The target was the flagellar protein FliS from Hyphomicrobiales.

Target sequence: MSTAYSSAISAYRKATTAVPPLSAVVLLYDEVLNSVVHAACHVRDKEFEQAHVRTQKAVTILKGLRQNLDMEAGGEVSEQLLDTYSKNILALNTTIGKKDAVERYKSIAAGLLELRNAWSKMTPFSERDADMLFIDIDGTREDTPATAGSAV

Starting minibinder: MSEEIKEMEEELEEFKATVKILRRQLPKSGLSEEEQEEFNEALDRAENSFDDYYEAFVKEVKEEEEEEEQ

Co-folded model of the target and the binder:
Amino acid sequence: MSTAYSSAISAYRKATTAVPPLSAVVLLYDEVLNSVVHAACHVRDKEFEQAHVRTQKAVTILKGLRQNLDMEAGGEVSEQLLDTYSKNILALNTTIGKKDAVERYKSIAAGLLELRNAWSKMTPFSERDADMLFIDIDGTREDTPATAGSAV
Amino acid sequence: MSEEIKEMEEELEEFKATVKILRRQLPKSGLSEEEQEEFNEALDRAENSFDDYYEAFVKEVKEEEEEEEQ
Repeated sequence: MSTAYSSAISAYRKATTAVPPLSAVVLLYDEVLNSVVHAACHVRDKEFEQAHVRTQKAVTILKGLRQNLDMEAGGEVSEQLLDTYSKNILALNTTIGKKDAVERYKSIAAGLLELRNAWSKMTPFSERDADMLFIDIDGTREDTPATAGSAV
Repeated sequence: MSEEIKEMEEELEEFKATVKILRRQLPKSGLSEEEQEEFNEALDRAENSFDDYYEAFVKEVKEEEEEEEQ
């Protein structure tokens, strides 16, 4: 039996004729997830300009996904996705200035990962592991000491 | 062509058709010109990812078929 997401996804595909296989959705979700993880890494490393750039890339992709929802053909599934994308866009746009920004990015990514993995069951693509997604955030990257000015 | 490769080729073709639709809809989307460019770059990366996946898939299937014939 399908999960609730799988049932909703199947209904959505049935309602939209030549529009889009979930592979495009999954791969665009992967671009969002990668951007959010990079943003979290940049905030951890106090690289706030780069964090903003990565955050805005994620926001832009979500805006594009939202704008391409077929609200008539998709019914309740499209309404749920519209709400989900809008909430995640708001969460991303309000994250970078928060004291707990890294944890907020991880929470956003975890939720999107759950949805990505539900979609991926209907595609050739395997599920992604949350522990592997967050490995770069939780670990200190080994950096060659590029400068003596690491305290700057 | 093996049935597995034909099915994957159909998935790739549907994916590429989807990408074309998404690019066509960008000017109507309300996104800024910069945001449209960023979304197109994301589509390029997604397309490259599926192309790479498809090539690896075909290689694996053909290697398995050759091993079974030997």

All structures and binding effects described here were computed, and none was measured.

The first mutant combined M8K and L22M in the binder's first helix and was predicted to bind better than the starting design. Leu22 had rested against the target's Asn68, while Met22 reached Leu28 as well, perhaps because its longer, flexible side chain could extend to that hydrophobic surface. Lys8 only grazed the target's Pro124, where Met8 had packed, and the binder's Tyr53 lost its hydrogen bond to the Pro124 backbone. Neither swap was tested alone, and both entered the baseline.

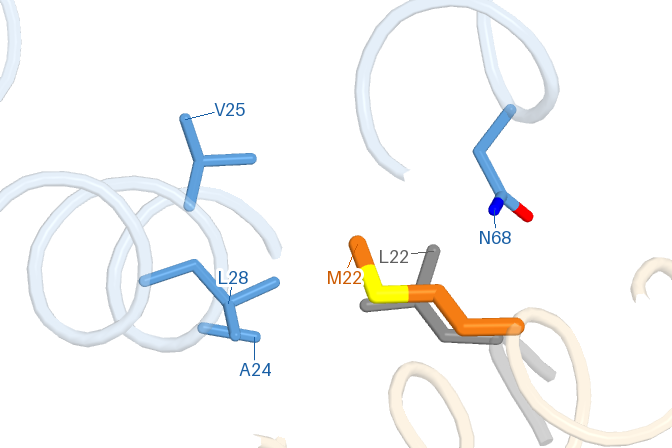
L22M near the target's Ala24, Val25, Leu28 and Asn68, with the old side chain in gray, the new one in orange and target residues in blue. In every panel, a dashed line is a polar contact in that particular model; some don't hold up in repeat predictions, and the text doesn't count them.

E35D, in the second helix, made predicted affinity much lower. Glu35 had lain against the target's Thr60 and formed a salt bridge with Lys63, but the mutant could not be placed reliably on the target. Aspartate keeps the charge and is one carbon shorter, so reach probably mattered here.

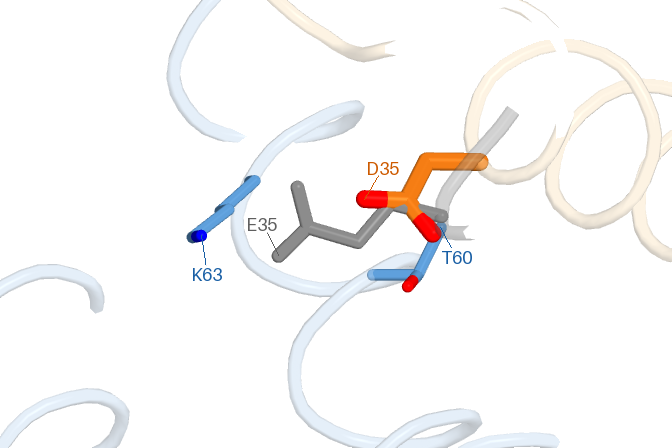
E35D beside the target's Thr60 and Lys63.

With E35P, the binder was predicted to bind far worse, and its position on the target was uncertain. Proline has no charge to pair with the target's Lys63, and it may also have disturbed the helix.

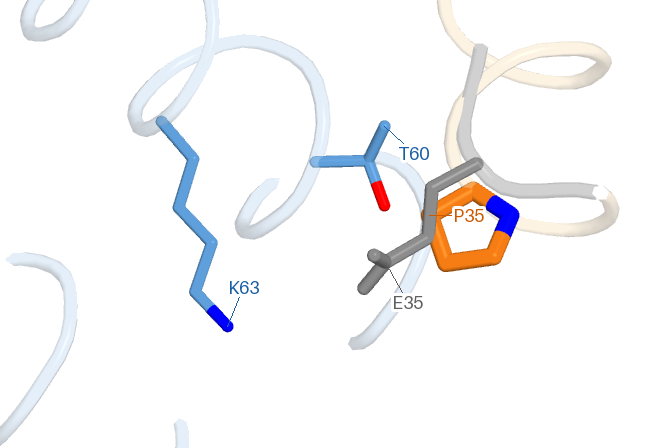
E35P with Thr60 and Lys63 of the target.

Pairing E35S with Y53S decreased predicted affinity sharply and left no dependable model of the complex. Serine was presumably too short to replace either Glu35's salt bridge or the packing of Tyr53's ring against the target's Pro124 and Phe125. The two effects could not be separated.

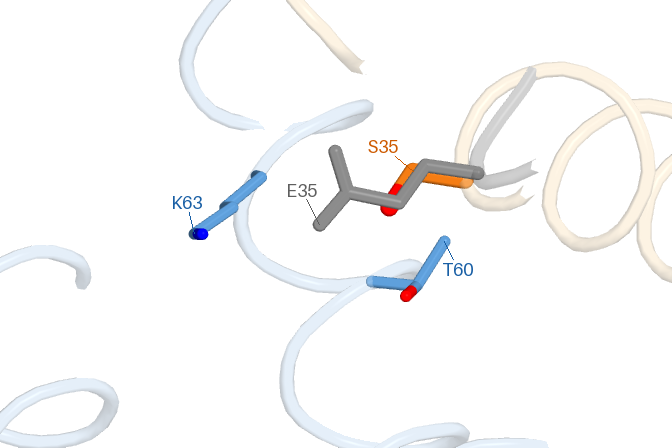
E35S next to the target's Thr60 and Lys63.

The F15G mutant was predicted to bind much worse than the baseline. From the first helix, Phe15 had covered the target's Ser23, Ala24 and Leu27, and without it no convincing binding mode emerged. Glycine likely left that largely nonpolar patch bare, and it also tends to loosen helices.

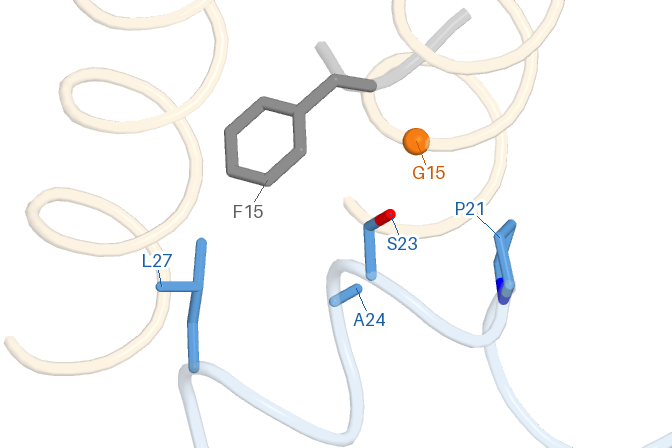
F15G and the target's Pro21, Ser23, Ala24 and Leu27.

When E14D accompanied F15G, predicted affinity was again far lower, with no reliable placement. Glu14 had touched the target's Pro20. Since F15G alone had produced a similar result, little could be learned about shortening Glu14.

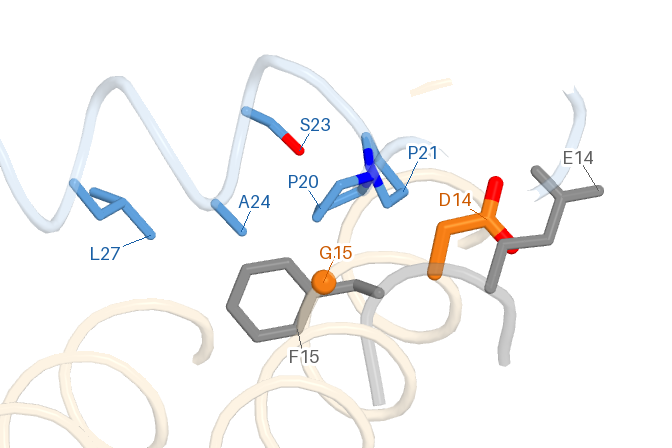
F15G and E14D with the target's Pro20, Pro21, Ser23, Ala24 and Leu27.

E38I, in the second helix, increased predicted affinity. Glu38 had touched the target's Thr60 and hydrogen-bonded to it. Ile38 gave up that bond but packed against both Thr60 and Lys57. The threonine's methyl group and the lysine's carbon chain offer nonpolar surface, and covering them was apparently worth more than the hydrogen bond. Ile38 joined the baseline.

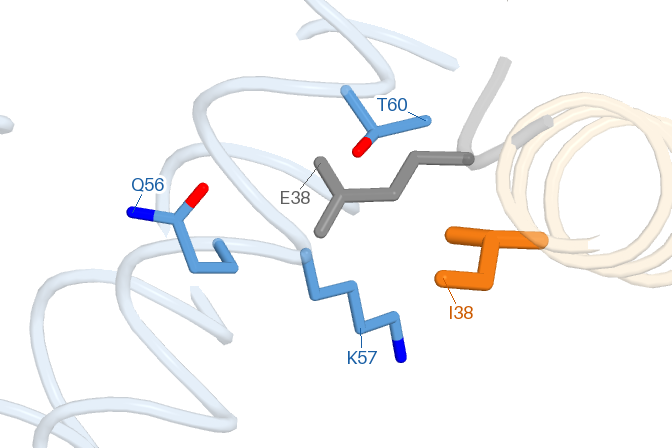
E38I among the target's Gln56, Lys57 and Thr60.

For Y53K, predicted affinity was much lower. Tyr53, late in the second helix, had spanned the target's loop residues Pro124 and Phe125, whereas lysine kept only Phe125. A new contact between the binder's Glu14 and the target's Pro21 did not compensate. A flat aromatic ring probably suited these two nonpolar rings better than a flexible, charged chain.

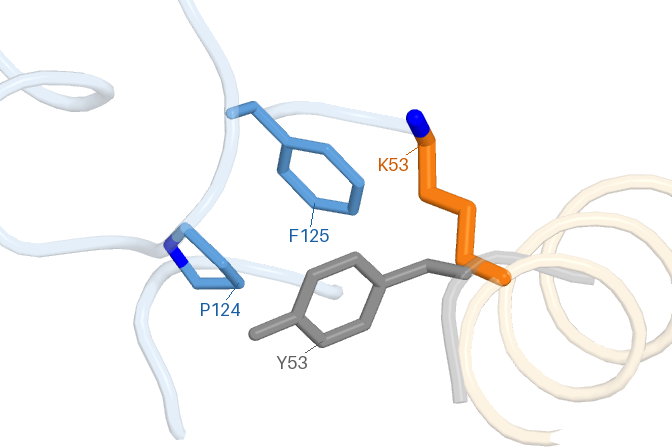
Y53K by the target's Pro124 and Phe125.

E11F, in the first helix, left predicted affinity about the same. Glu11 had only brushed the target's Pro124, while Phe11 settled against Thr123 and Pro124. The binder's Lys8 also gained contact with Pro124, and its Thr18 with the target's Ala24. The contacts did not explain why this extra packing brought no benefit, and the baseline kept Glu11.

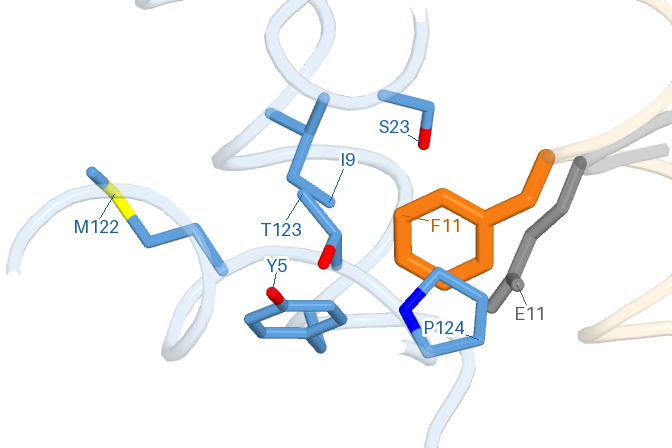
E11F near the target's Ser23, Met122, Thr123 and Pro124, with the old binder superimposed on the new pose.

With F39Y in the second helix, the binder was predicted to bind worse. Tyr39 retained phenylalanine's contacts with the target's Leu28, Ile61 and Gly64 and added a hydrogen bond to Asn68, but the binder's Met22 lost hold of Leu28. Fitting a hydroxyl into this hydrophobic site may have cost more than the bond returned.

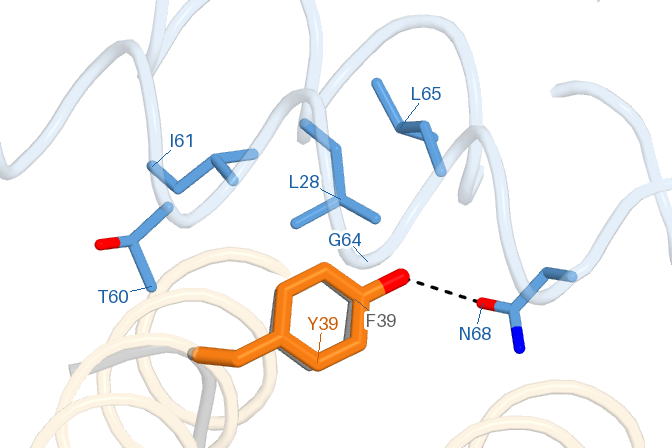
F39Y amid the target's Leu28, Thr60, Ile61, Gly64, Leu65 and Asn68.

After S29Y, at the end of the first helix, predicted affinity decreased greatly. Ser29 had touched the target's Gln67. Tyrosine kept that contact, reached Gly64 and hydrogen-bonded to Asn68, but the binder's Phe39 lost Leu28 and picked up Thr60. The bulky ring may have crowded Phe39 out of its preferred seat.

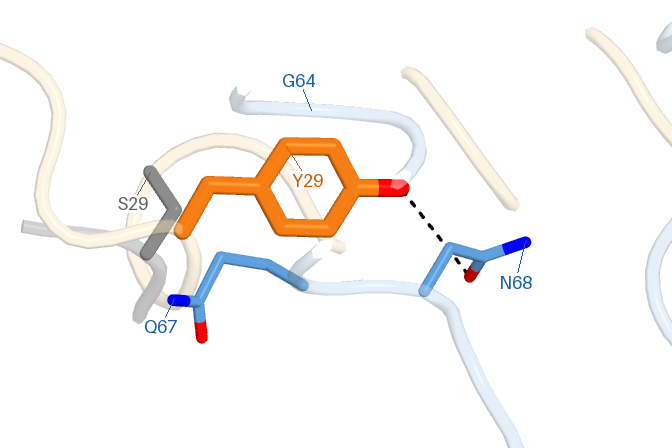
S29Y alongside the target's Gly64, Gln67 and Asn68.

The E35Y mutant was predicted to bind far worse, and its docking was uncertain. Tyrosine has length but no negative charge for the target's Lys63. Together with the aspartate and proline results, this suggested that the position needed both the charge and the reach of glutamate.

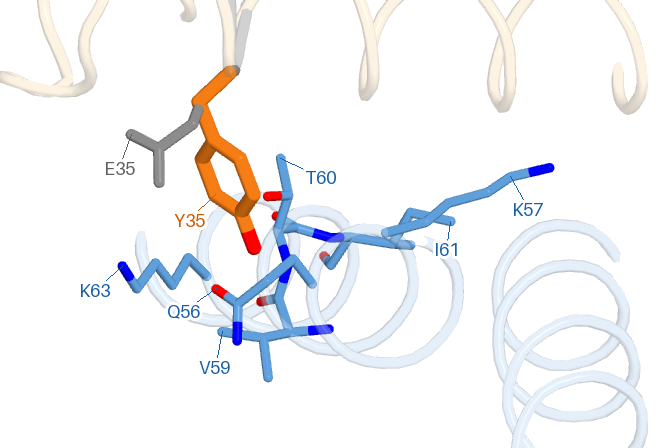
E35Y near the target's Lys57, Thr60, Ile61 and Lys63, with the mutant superimposed on the earlier design's pose.

F15V together with I38E gave much lower predicted affinity and no trustworthy complex. Valine probably could not cover the target's Ser23, Ala24 and Leu27 as Phe15 had, while I38E undid the swap that had added packing on Lys57. Earlier designs had docked with Glu38, which pointed toward F15V, although that swap was not isolated.

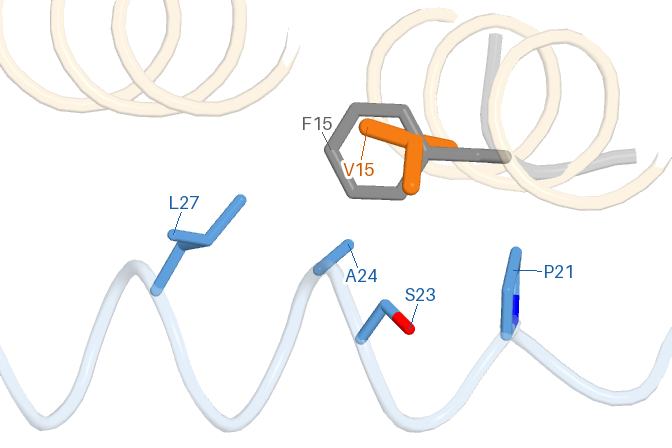
F15V facing the target's Pro21, Ser23, Ala24 and Leu27.

L31Y, in the loop between the binder's helices, decreased predicted affinity. Leucine and tyrosine both leaned on the target's Lys63, so the larger ring found no new partner. The contacts gave no clear reason for the decrease.

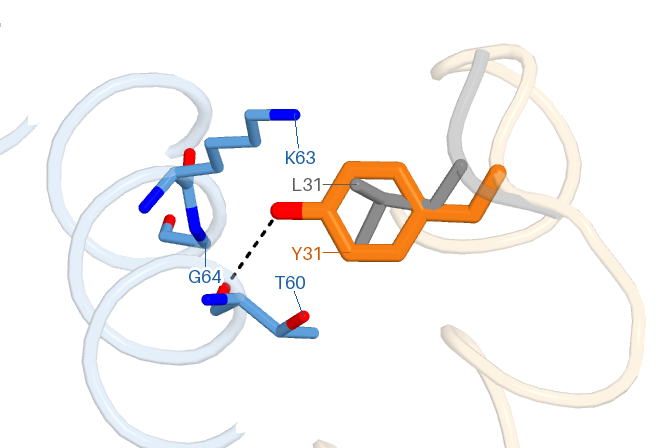
L31Y with the target's Thr60, Lys63 and Gly64.

With A42P, predicted affinity was far lower. Ala42, midway along the second helix, had fitted against the target's Glu31 and Ile61, and proline kept only Glu31. The binder shifted, breaking the salt bridge from its Glu35 to Lys63 and bringing its Glu41 near the like-charged Glu31, against which its Arg45 no longer packed. New contacts from the binder's Leu31 and Leu43 did not make up for this. Proline likely distorted the helix that carried much of the interface.

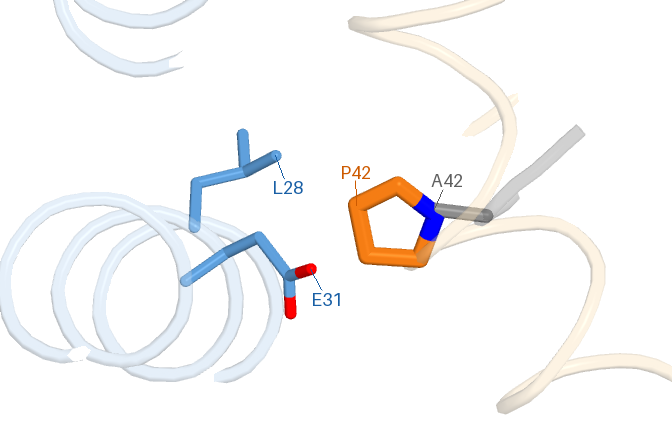
A42P by the target's Leu28 and Glu31, with the old binder superimposed on the new pose.

The mutant carrying I38A and L43F was predicted to bind much worse and had no reliable position on the target. Alanine probably gave up Ile38's coverage of the target's Lys57 and Thr60, while phenylalanine may have been too bulky where Leu43 had met Leu28. Either swap, or both, could have been responsible.

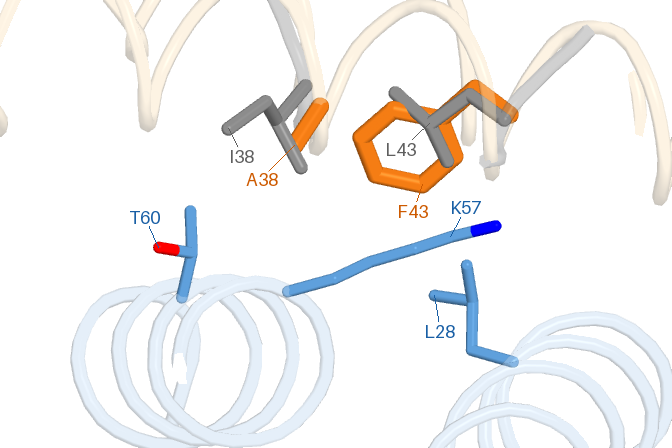
I38A and L43F near the target's Leu28, Lys57 and Thr60, with the mutant superimposed on the earlier design's pose.

Predicted affinity increased with S49R, in the second helix. Ser49 had touched the target's Leu27, and arginine preserved that contact while reaching Asp30 to form a salt bridge. It also came near the target's positively charged Arg116, but the new charge pair seemed to outweigh any repulsion. Arg49 was carried into the baseline.

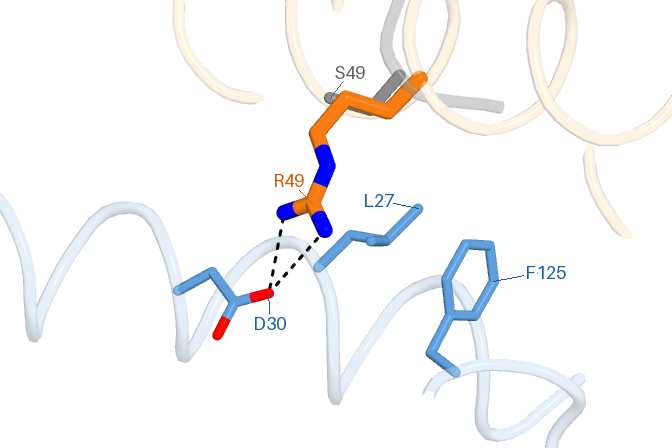
S49R beside the target's Leu27, Asp30 and Phe125.

Combining S2I with F15G made predicted affinity lower. Position 2, at the binder's N-terminus, made no lasting target contact as either residue. Phe15 had packed against the target's Pro21, Ser23, Ala24 and Leu27, whereas glycine only skimmed Ala24, toward which the binder's Thr18 and Phe50 also made new contacts. The decrease was milder than in the earlier F15G mutants, possibly because Ile38 and Arg49 now helped hold the complex, though a role for S2I was not excluded.

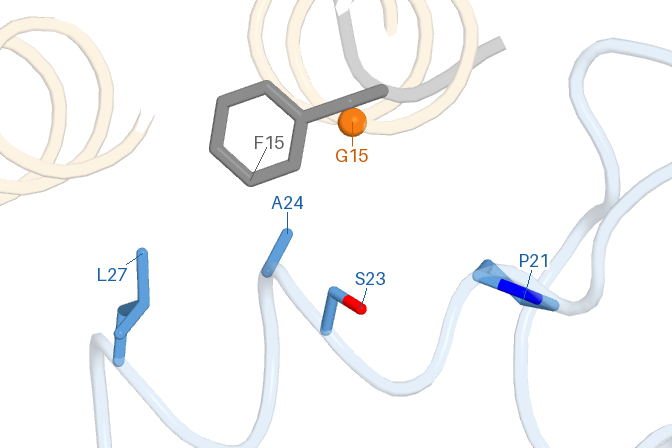
F15G opposite the target's Pro21, Ser23, Ala24 and Leu27.

The best design overall carried M8K, L22M, E38I and S49R. It was predicted to bind far better than the starting design, and its interface was modelled with confidence.

Final minibinder: MSEEIKEKEEELEEFKATVKIMRRQLPKSGLSEEEQEIFNEALDRAENRFDDYYEAFVKEVKEEEEEEEQ

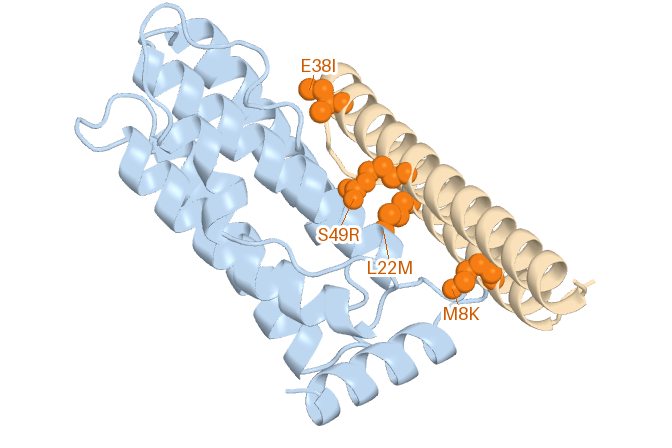
The whole final complex, with the target in pale blue, the binder in pale orange and the side chains that differ from the start as orange spheres.

The predictions favored a nonpolar core on the binder, with Phe15 over the target's Pro21, Ser23, Ala24 and Leu27, Phe39 against Leu28, Ile61 and Gly64, and Tyr53 on Pro124 and Phe125. They also favored a branched hydrophobic residue at binder position 38, against the target's Lys57 and Thr60. The binder's Met22 and Leu43 on Leu28, and its Phe50 on Ser23, Leu27 and Phe125, completed this surface, though none was tested alone. Around the core, the models preferred long charged side chains that could reach a partner: the binder's Glu35 for the target's Lys63, and Arg49 for Asp30. The binder's Arg45 also paired with the target's Glu31 but was never varied.

The predictions argued against shrinking Phe15, replacing Glu35, exchanging Tyr53 for lysine, or putting proline in the second helix, where the small Ala42 fitted well. Tyrosine was disfavored at binder positions 29, 31 and 39. At 29 and 39, a new hydrogen bond to the target's Asn68 came with lost packing on Leu28 and lower predicted affinity, which suggested that preserving this hydrophobic contact mattered more than adding a polar one.